Side-chain replacements in a minibinder against a DUF721 protein

The target was a DUF721 domain-containing protein from the Parcubacteria group.

Target sequence: MAMKSLGEILKKQMKQQAPGWKHVEASLVVEKTNDVLLEFFGVESKRFAQAVYFKERTISITCLSSVMAQEIKLNEKKIITAINNKLGGQTVEKVRYLA

Starting binder sequence: SKIDNLSEDDQEEIAAAIIALVRRKLNLEGSISRAEIFSIIKSVISQVADEEPNAEQLRDIQDLADIAEEYVRELLN

Here is the predicted structure of the unmutated complex.
């Protein structure tokens, strides 16, 4: 059952404080996304938003503030462009917002 | 159900999001209740799976909330 394996994955990530990414590329995308969020919105973005996972050309960003989520959505194209510029290619196509 | 058939990548994404949201709320508010932890877990699962949990799955989410509460306890120590 997926819920049992999710519990094991959750325990594992809590100890490592990192997702179980198999590729260095995916963790780099998350890192560069968090760099871009800091550049666009300043240190206060760290309180309310965090990129957490990359798969299928989609970066997932957790948001605790609806204002922050709205600001990211309004700047989505610019943010994607900035991430891809840091990566040197067209790696990110979409953002998933998780609240 | 979609929730029962989540891929490993979806499960990795869910776990990462739960951890991030719990840590952020704890940092912003100084505490986090079990009800808030449960709500975060339910919301992230629902968003990634695009499906609302059924009654059996809500009971499974209680087990996940137990894991996350222990995590919070460790962070506070």
């Amino acid at each position: 059952m997926a819920m049992k394996s999710l519990g094991e994955i959750l325990k594992k990530q809590m100890k490592q404080q990192a997702p179980g990414w198999k590729h260095v590329e995916a963790s780099l995308v998350v890192e560069k996304t968090n760099d871009v969020l800091l550049e666009f919105f300043g240190v206060e973005s760290k309180r309310f938003a965090q990129a957490v996972y990359f798969k299928e050309r989609t970066i997932s960003i957790t948001c605790l503030s609806s204002v922050m989520a709205q600001e990211i959505k309004l700047n989505e194209k610019k943010i994607i462009t900035a991430i891809n510029n840091k990566l040197g290619g067209q790696t990110v196509e979409k953002v998933r917002y998780l609240a | 159900s979609k929730i029962d058939n989540l891929s490993e990548d979806d499960q990795e994404e869910i776990a990462a999001a739960i951890i991030a949201l719990v840590r952020r709320k704890l940092n912003l508010e100084g505490s986090i209740s079990r009800a808030e932890i449960f709500s975060i877990i339910k919301s992230v699962i629902s968003q990634v799976a695009d499906e609302e949990p059924n009654a059996e799955q809500l009971r499974d989410i209680q087990d996940l909330a137990d894991i996350a509460e222990e995590y919070v306890r460790e962070l506070l120590n």

All structures and effects on binding described here were predicted by computation, and none was measured.

1. L21N was strongly disfavored by the calculation relative to the starting design, the initial reference. In binder helix 1, L21 had rested against target T62 and L64, whereas asparagine reached only T62. The binder's D10 and E13 also lost their salt bridges to target K55, and its R24 lost a hydrogen bond to the target K46 backbone. A shorter, polar side chain probably covered this patch too poorly to steady the helix.

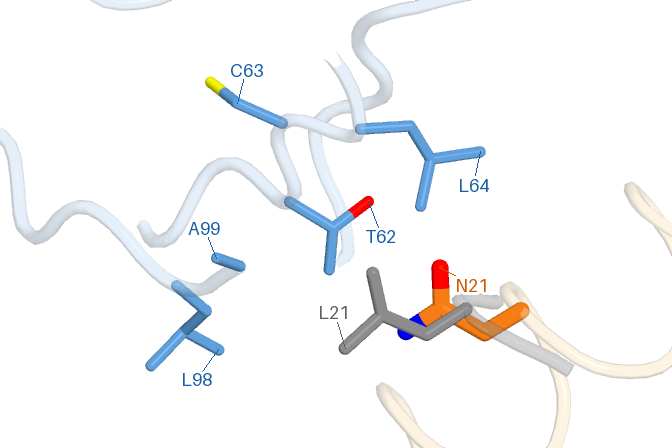
L21N beside target T62, L64 and L98, with the old side chain gray, the new one orange and target residues blue. Only one of the repeated predictions is pictured each time, with dashes for its possible hydrogen bonds; some don't hold up in repeat predictions, and the text doesn't count them.

2. E12R+E13K was computed to be highly unfavorable, and the complex could not be modelled reliably. In helix 1 of the reference, E12 hydrogen-bonded to target Q13 and touched Y53, while E13 formed salt bridges with target K55 and R96 and a hydrogen bond with S60. Positive charge facing that basic patch was a plausible cause, though neither replacement was tested alone.

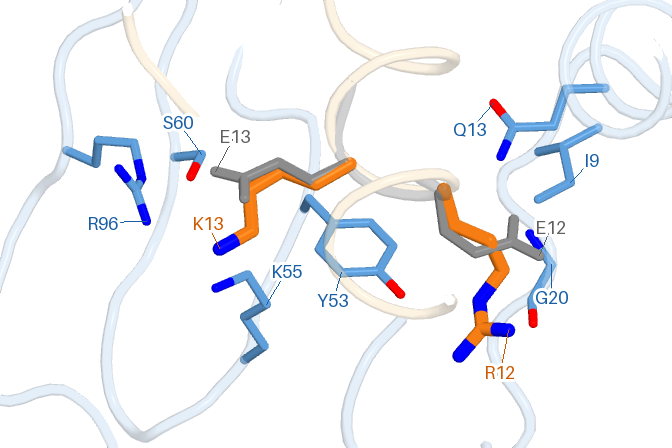
E12R+E13K overlaid on the reference pose, near target Q13, Y53, K55 and R96.

3. The calculation strongly disfavored Q11I, leaving the binder's placement uncertain. Q11, in helix 1, had lain against target A2 and I9 and hydrogen-bonded to S5 and the L6 backbone. Isoleucine cannot make those side-chain bonds, but shape may have mattered more, since it branches close to the backbone and could fit awkwardly against the target helix.

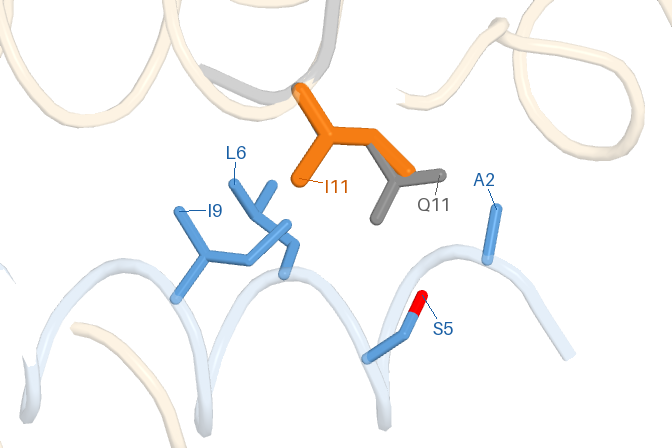
Q11I superimposed on the reference pose, with target A2, S5, L6 and I9.

4. Q11V+L21W was also computed to be very unfavorable, with no dependable binding geometry. Valine shares isoleucine's early branching, and tryptophan demands much more room than binder L21 had occupied beside target T62 and L64. Either helix 1 replacement could have been responsible.

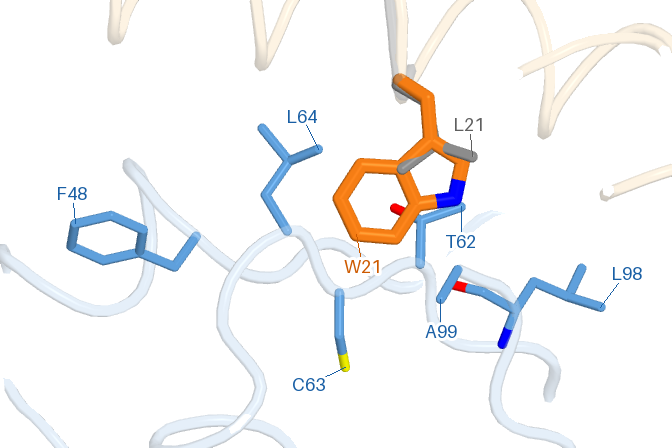
L21W from this variant, placed on the reference pose near target F48, T62 and L64.

5. For I3M+D9V, the computed effect was severely unfavorable and the docking unresolved. The binder's loop residue I3 had only grazed target A2 and M3, and its D9, in helix 1, had been at the fringe of target Y53 and K55. Valine removed a negative charge near that lysine, but such marginal contacts did not explain so large a change.

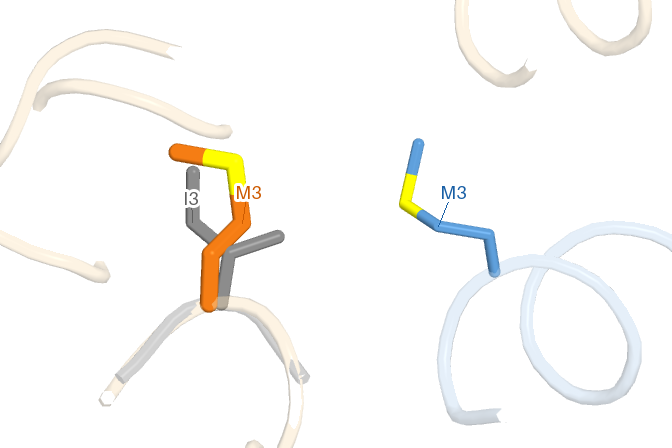
I3M from this variant, overlaid on the reference pose beside target M3.

6. Q11E+E13R was heavily disfavored by the calculation and yielded no trustworthy complex. Glutamate kept the shape of binder Q11 but lacked its hydrogen-bond donor toward the target L6 backbone. Arginine put a positive charge where binder E13 had paired with target K55 and R96. As in variant 2, repulsion was plausible but could not be separated from the accompanying replacement.

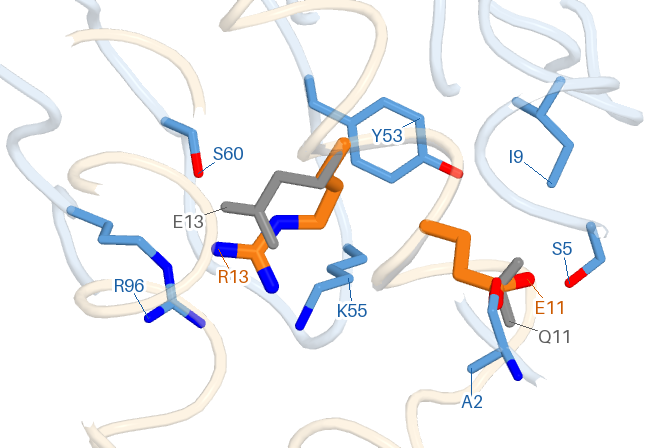
Q11E+E13R set onto the reference pose, with target S5, I9, K55 and R96.

7. A15M was computed to be strongly unfavorable, and no reliable pose emerged. The methyl group of A15, in binder helix 1, had nestled against target I9 and L10. Methionine is also hydrophobic, so the likely problem was size, with a long side chain holding apart closely fitted helices.

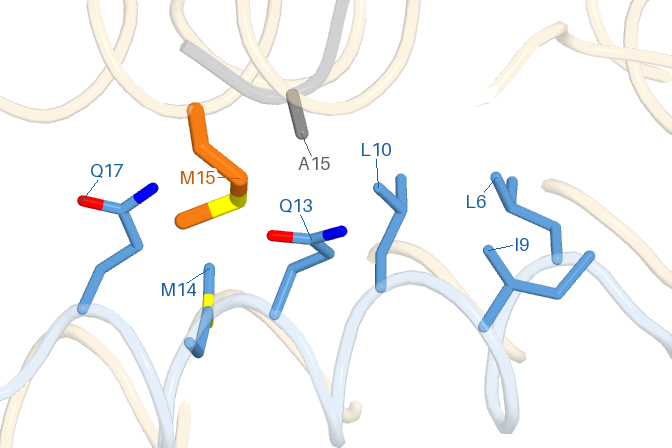
A15M among target L6, I9, L10, Q13 and M14.

8. The calculation disfavored E8A+D10P by a wide margin and did not settle on a binding mode. Binder E8 had only brushed target I9, but D10 had formed a salt bridge with target K55. Proline removed that charge and may have distorted the beginning of helix 1, although a contribution from E8A could not be excluded.

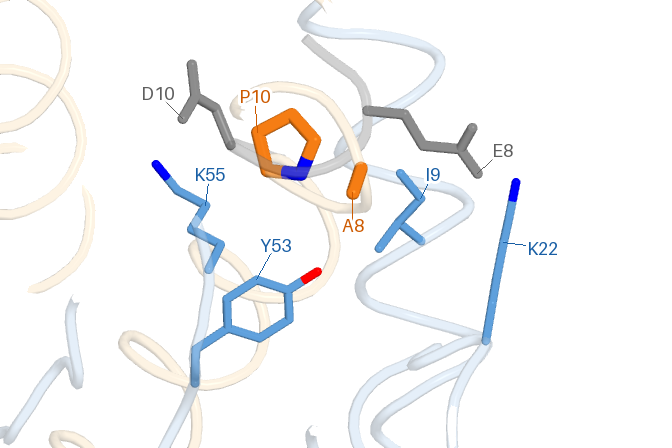
E8A+D10P superimposed on the reference pose, near target I9, Y53 and K55.

9. E8N+A16P proved highly unfavorable in the calculation, again without a credible pose. Binder E8 was peripheral, whereas the backbone of A16 had hydrogen-bonded to target Q13. Proline lacks an amide hydrogen and tends to kink helices, so damage to helix 1 was a reasonable inference, though this pair did not isolate it.

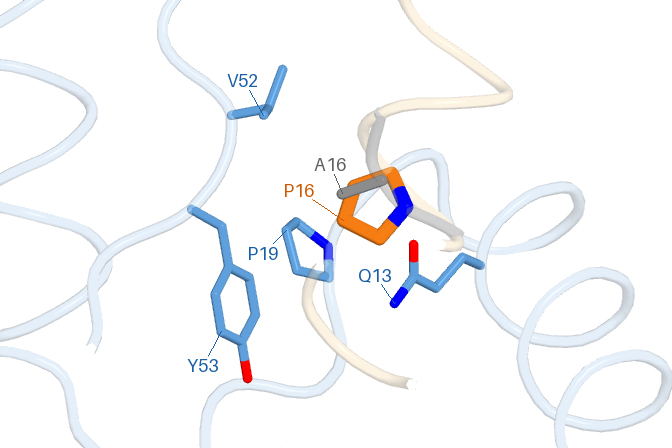
A16P from this variant, laid onto the reference pose beside target Q13, V52 and Y53.

10. Y71E was strongly disfavored by the calculation, and its interface could not be defined. In binder helix 3, Y71 had leaned on target M14. A charged glutamate was presumably a poor substitute for a broad aromatic ring against this nonpolar side chain.

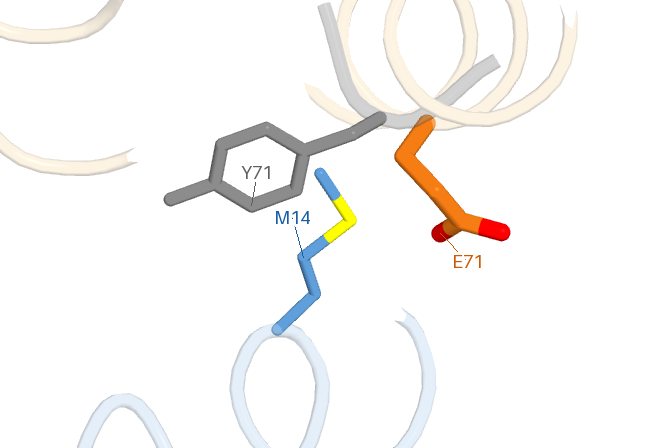
Y71E overlaid on the reference pose next to target M14.

11. A large unfavorable change was computed for D9Y+E12W, whose binding arrangement remained uncertain. Binder D9 had been loosely adjacent to target Y53 and K55, and E12 had engaged target Q13 and Y53. Exchanging these acids for bulky aromatics may have crowded the site or upset its polar contacts; their separate effects were unknown.

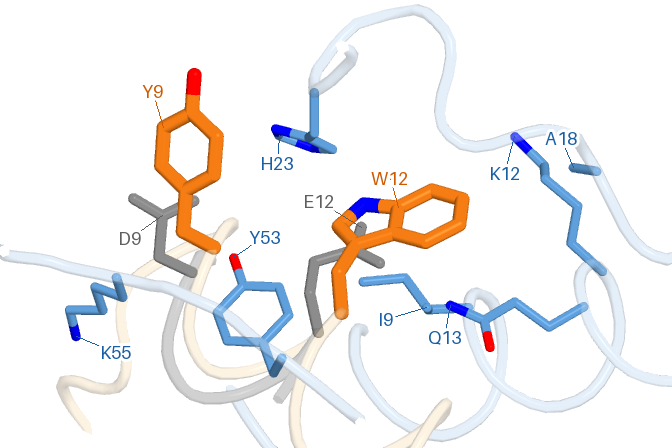
D9Y+E12W with target I9, Q13, Y53 and K55.

12. Q47E was computed to be very unfavorable and gave no well-defined complex. From binder helix 2, Q47 had contacted target L98 and hydrogen-bonded to the backbone of A99. Glutamate is nearly the same size, which suggested that the added charge or the missing amide donor was at fault. All variants so far were discarded, leaving the starting design as the reference.

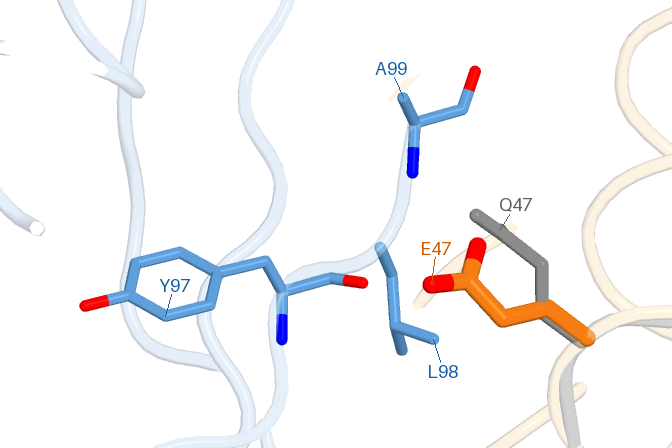
Q47E placed on the reference pose beside target Y97, L98 and A99.

13. D60K was favored by the calculation and became the new reference. At this helix 3 position, both aspartate and lysine touched target M3, so the contacts did not explain the gain. Lysine's longer hydrocarbon stem may have suited methionine better, or its greater helix propensity may have helped the binder.

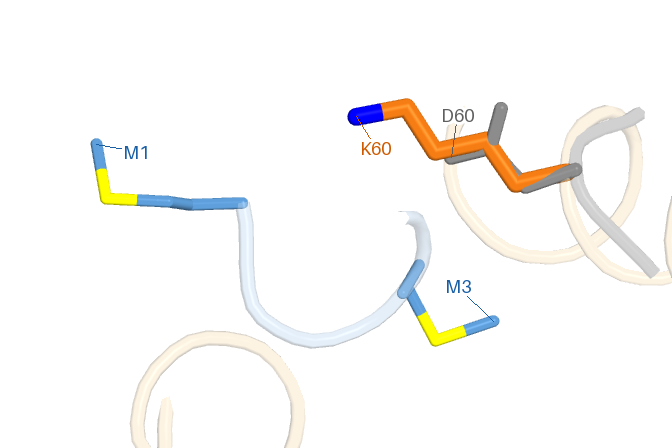
D60K near target M1 and M3.

14. Against the D60K reference, I18Y was computed to be strongly unfavorable. Tyrosine kept this helix 1 position in contact with target L10, and the binder gained contacts from R24 to target Q50 and from Y71 to target K11. However, hydrogen bonds present in the reference disappeared, from binder D9 to target Y53 and from binder E12 to target Q13 and the G20 backbone. The larger ring probably shifted the helix, and the replacement was dropped.

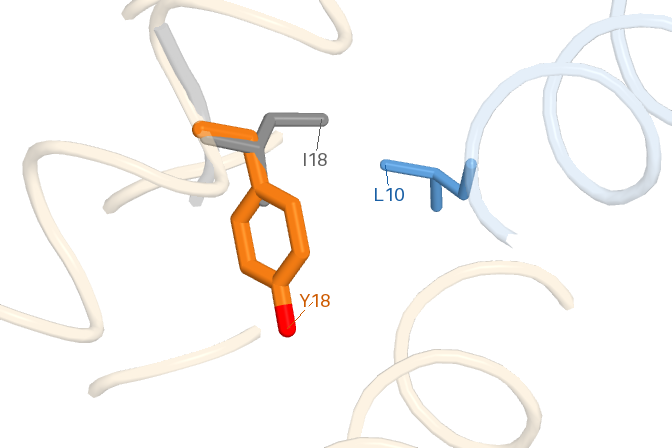
I18Y next to target L10.

15. The calculation favored Q11L+R24L, which became the reference with D60K retained. Binder L11 gave up glutamine's hydrogen bond to the target L6 backbone and instead made nonpolar contact with L6, while keeping A2 and I9. Farther along helix 1, R24 had hydrogen-bonded to target Q50 and the K46 backbone and touched R47 and L64; leucine lay against target A49 and L64. Binder L28 lost contact with target R47. Hydrophobic contact apparently compensated for the lost bonds, though neither replacement could be credited alone. The contrast with Q11I suggested that position 11 accepted a nonpolar side chain if it branched farther from the backbone.

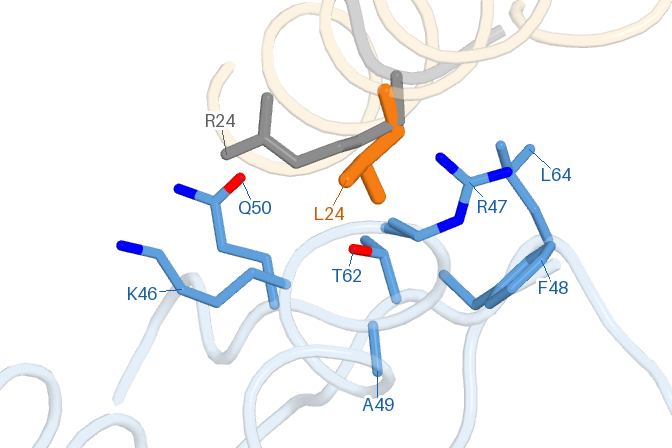
R24L from this variant, with target K46, R47, A49, Q50 and L64.

16. Y71K was heavily disfavored by the calculation and was not kept. Lysine in helix 3 still touched target M14, binder I19 and V22 gained contact with target W21, and binder E12 gained a hydrogen bond to target Y53. However, binder L11 lost target L6 and I9, and binder D9 lost its bond to target Y53, suggesting a shifted pose. Since both charges were disfavored at position 71, the tyrosine ring seemed to be what suited this site.

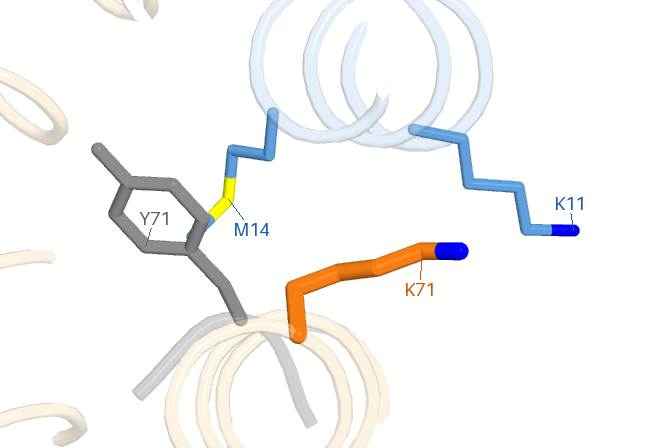
Y71K beside target K11 and M14.

The best design was variant 15, carrying Q11L+R24L+D60K. It was strongly favored by the calculation over the starting design, and its interface was predicted with confidence.

Final binder sequence: SKIDNLSEDDLEEIAAAIIALVRLKLNLEGSISRAEIFSIIKSVISQVADEEPNAEQLRKIQDLADIAEEYVRELLN

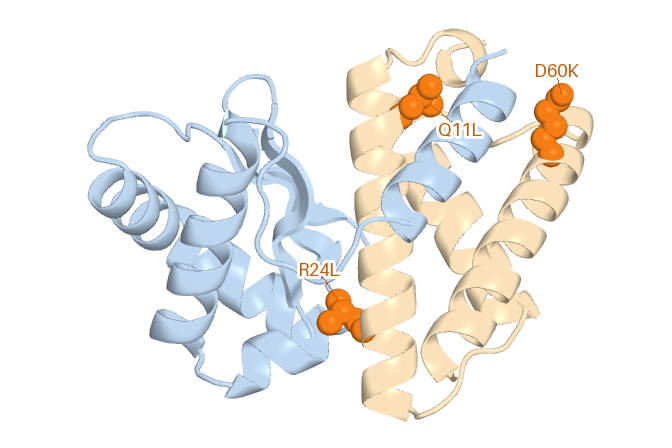
The final complex, with the target pale blue, the binder pale orange and the side chains differing from the start as orange spheres.

Overall, the predictions favored a close hydrophobic fit along the target's N-terminal helix. Binder L11, I14, A15, I18 and I19 lay along target L6, I9, L10 and M14, supported by binder I45, K60, I61, L64, I67 and Y71 across the stretch from target M3 to M14. The preferred side chains were small at binder position 15, aliphatic at 18 and aromatic at 71, with lysine over aspartate at 60. Leucines at 11 and 24 were favored as a pair, and binder L21 and L24 shared a second nonpolar patch around target L64.

The favored polar pattern kept binder D10 and E13 acidic opposite target K55 and, for E13, R96. It also retained hydrogen bonds from binder D9 to target Y53, E12 to target Q13, and neutral Q47 to the target A99 backbone. The predictions argued against added bulk at binder positions 15 and 18, isoleucine at 11, asparagine at 21, glutamate at 47 and either charge at 71. Prolines in helix 1 and positive charges at 12 and 13 also appeared best avoided, although that evidence came only from paired replacements.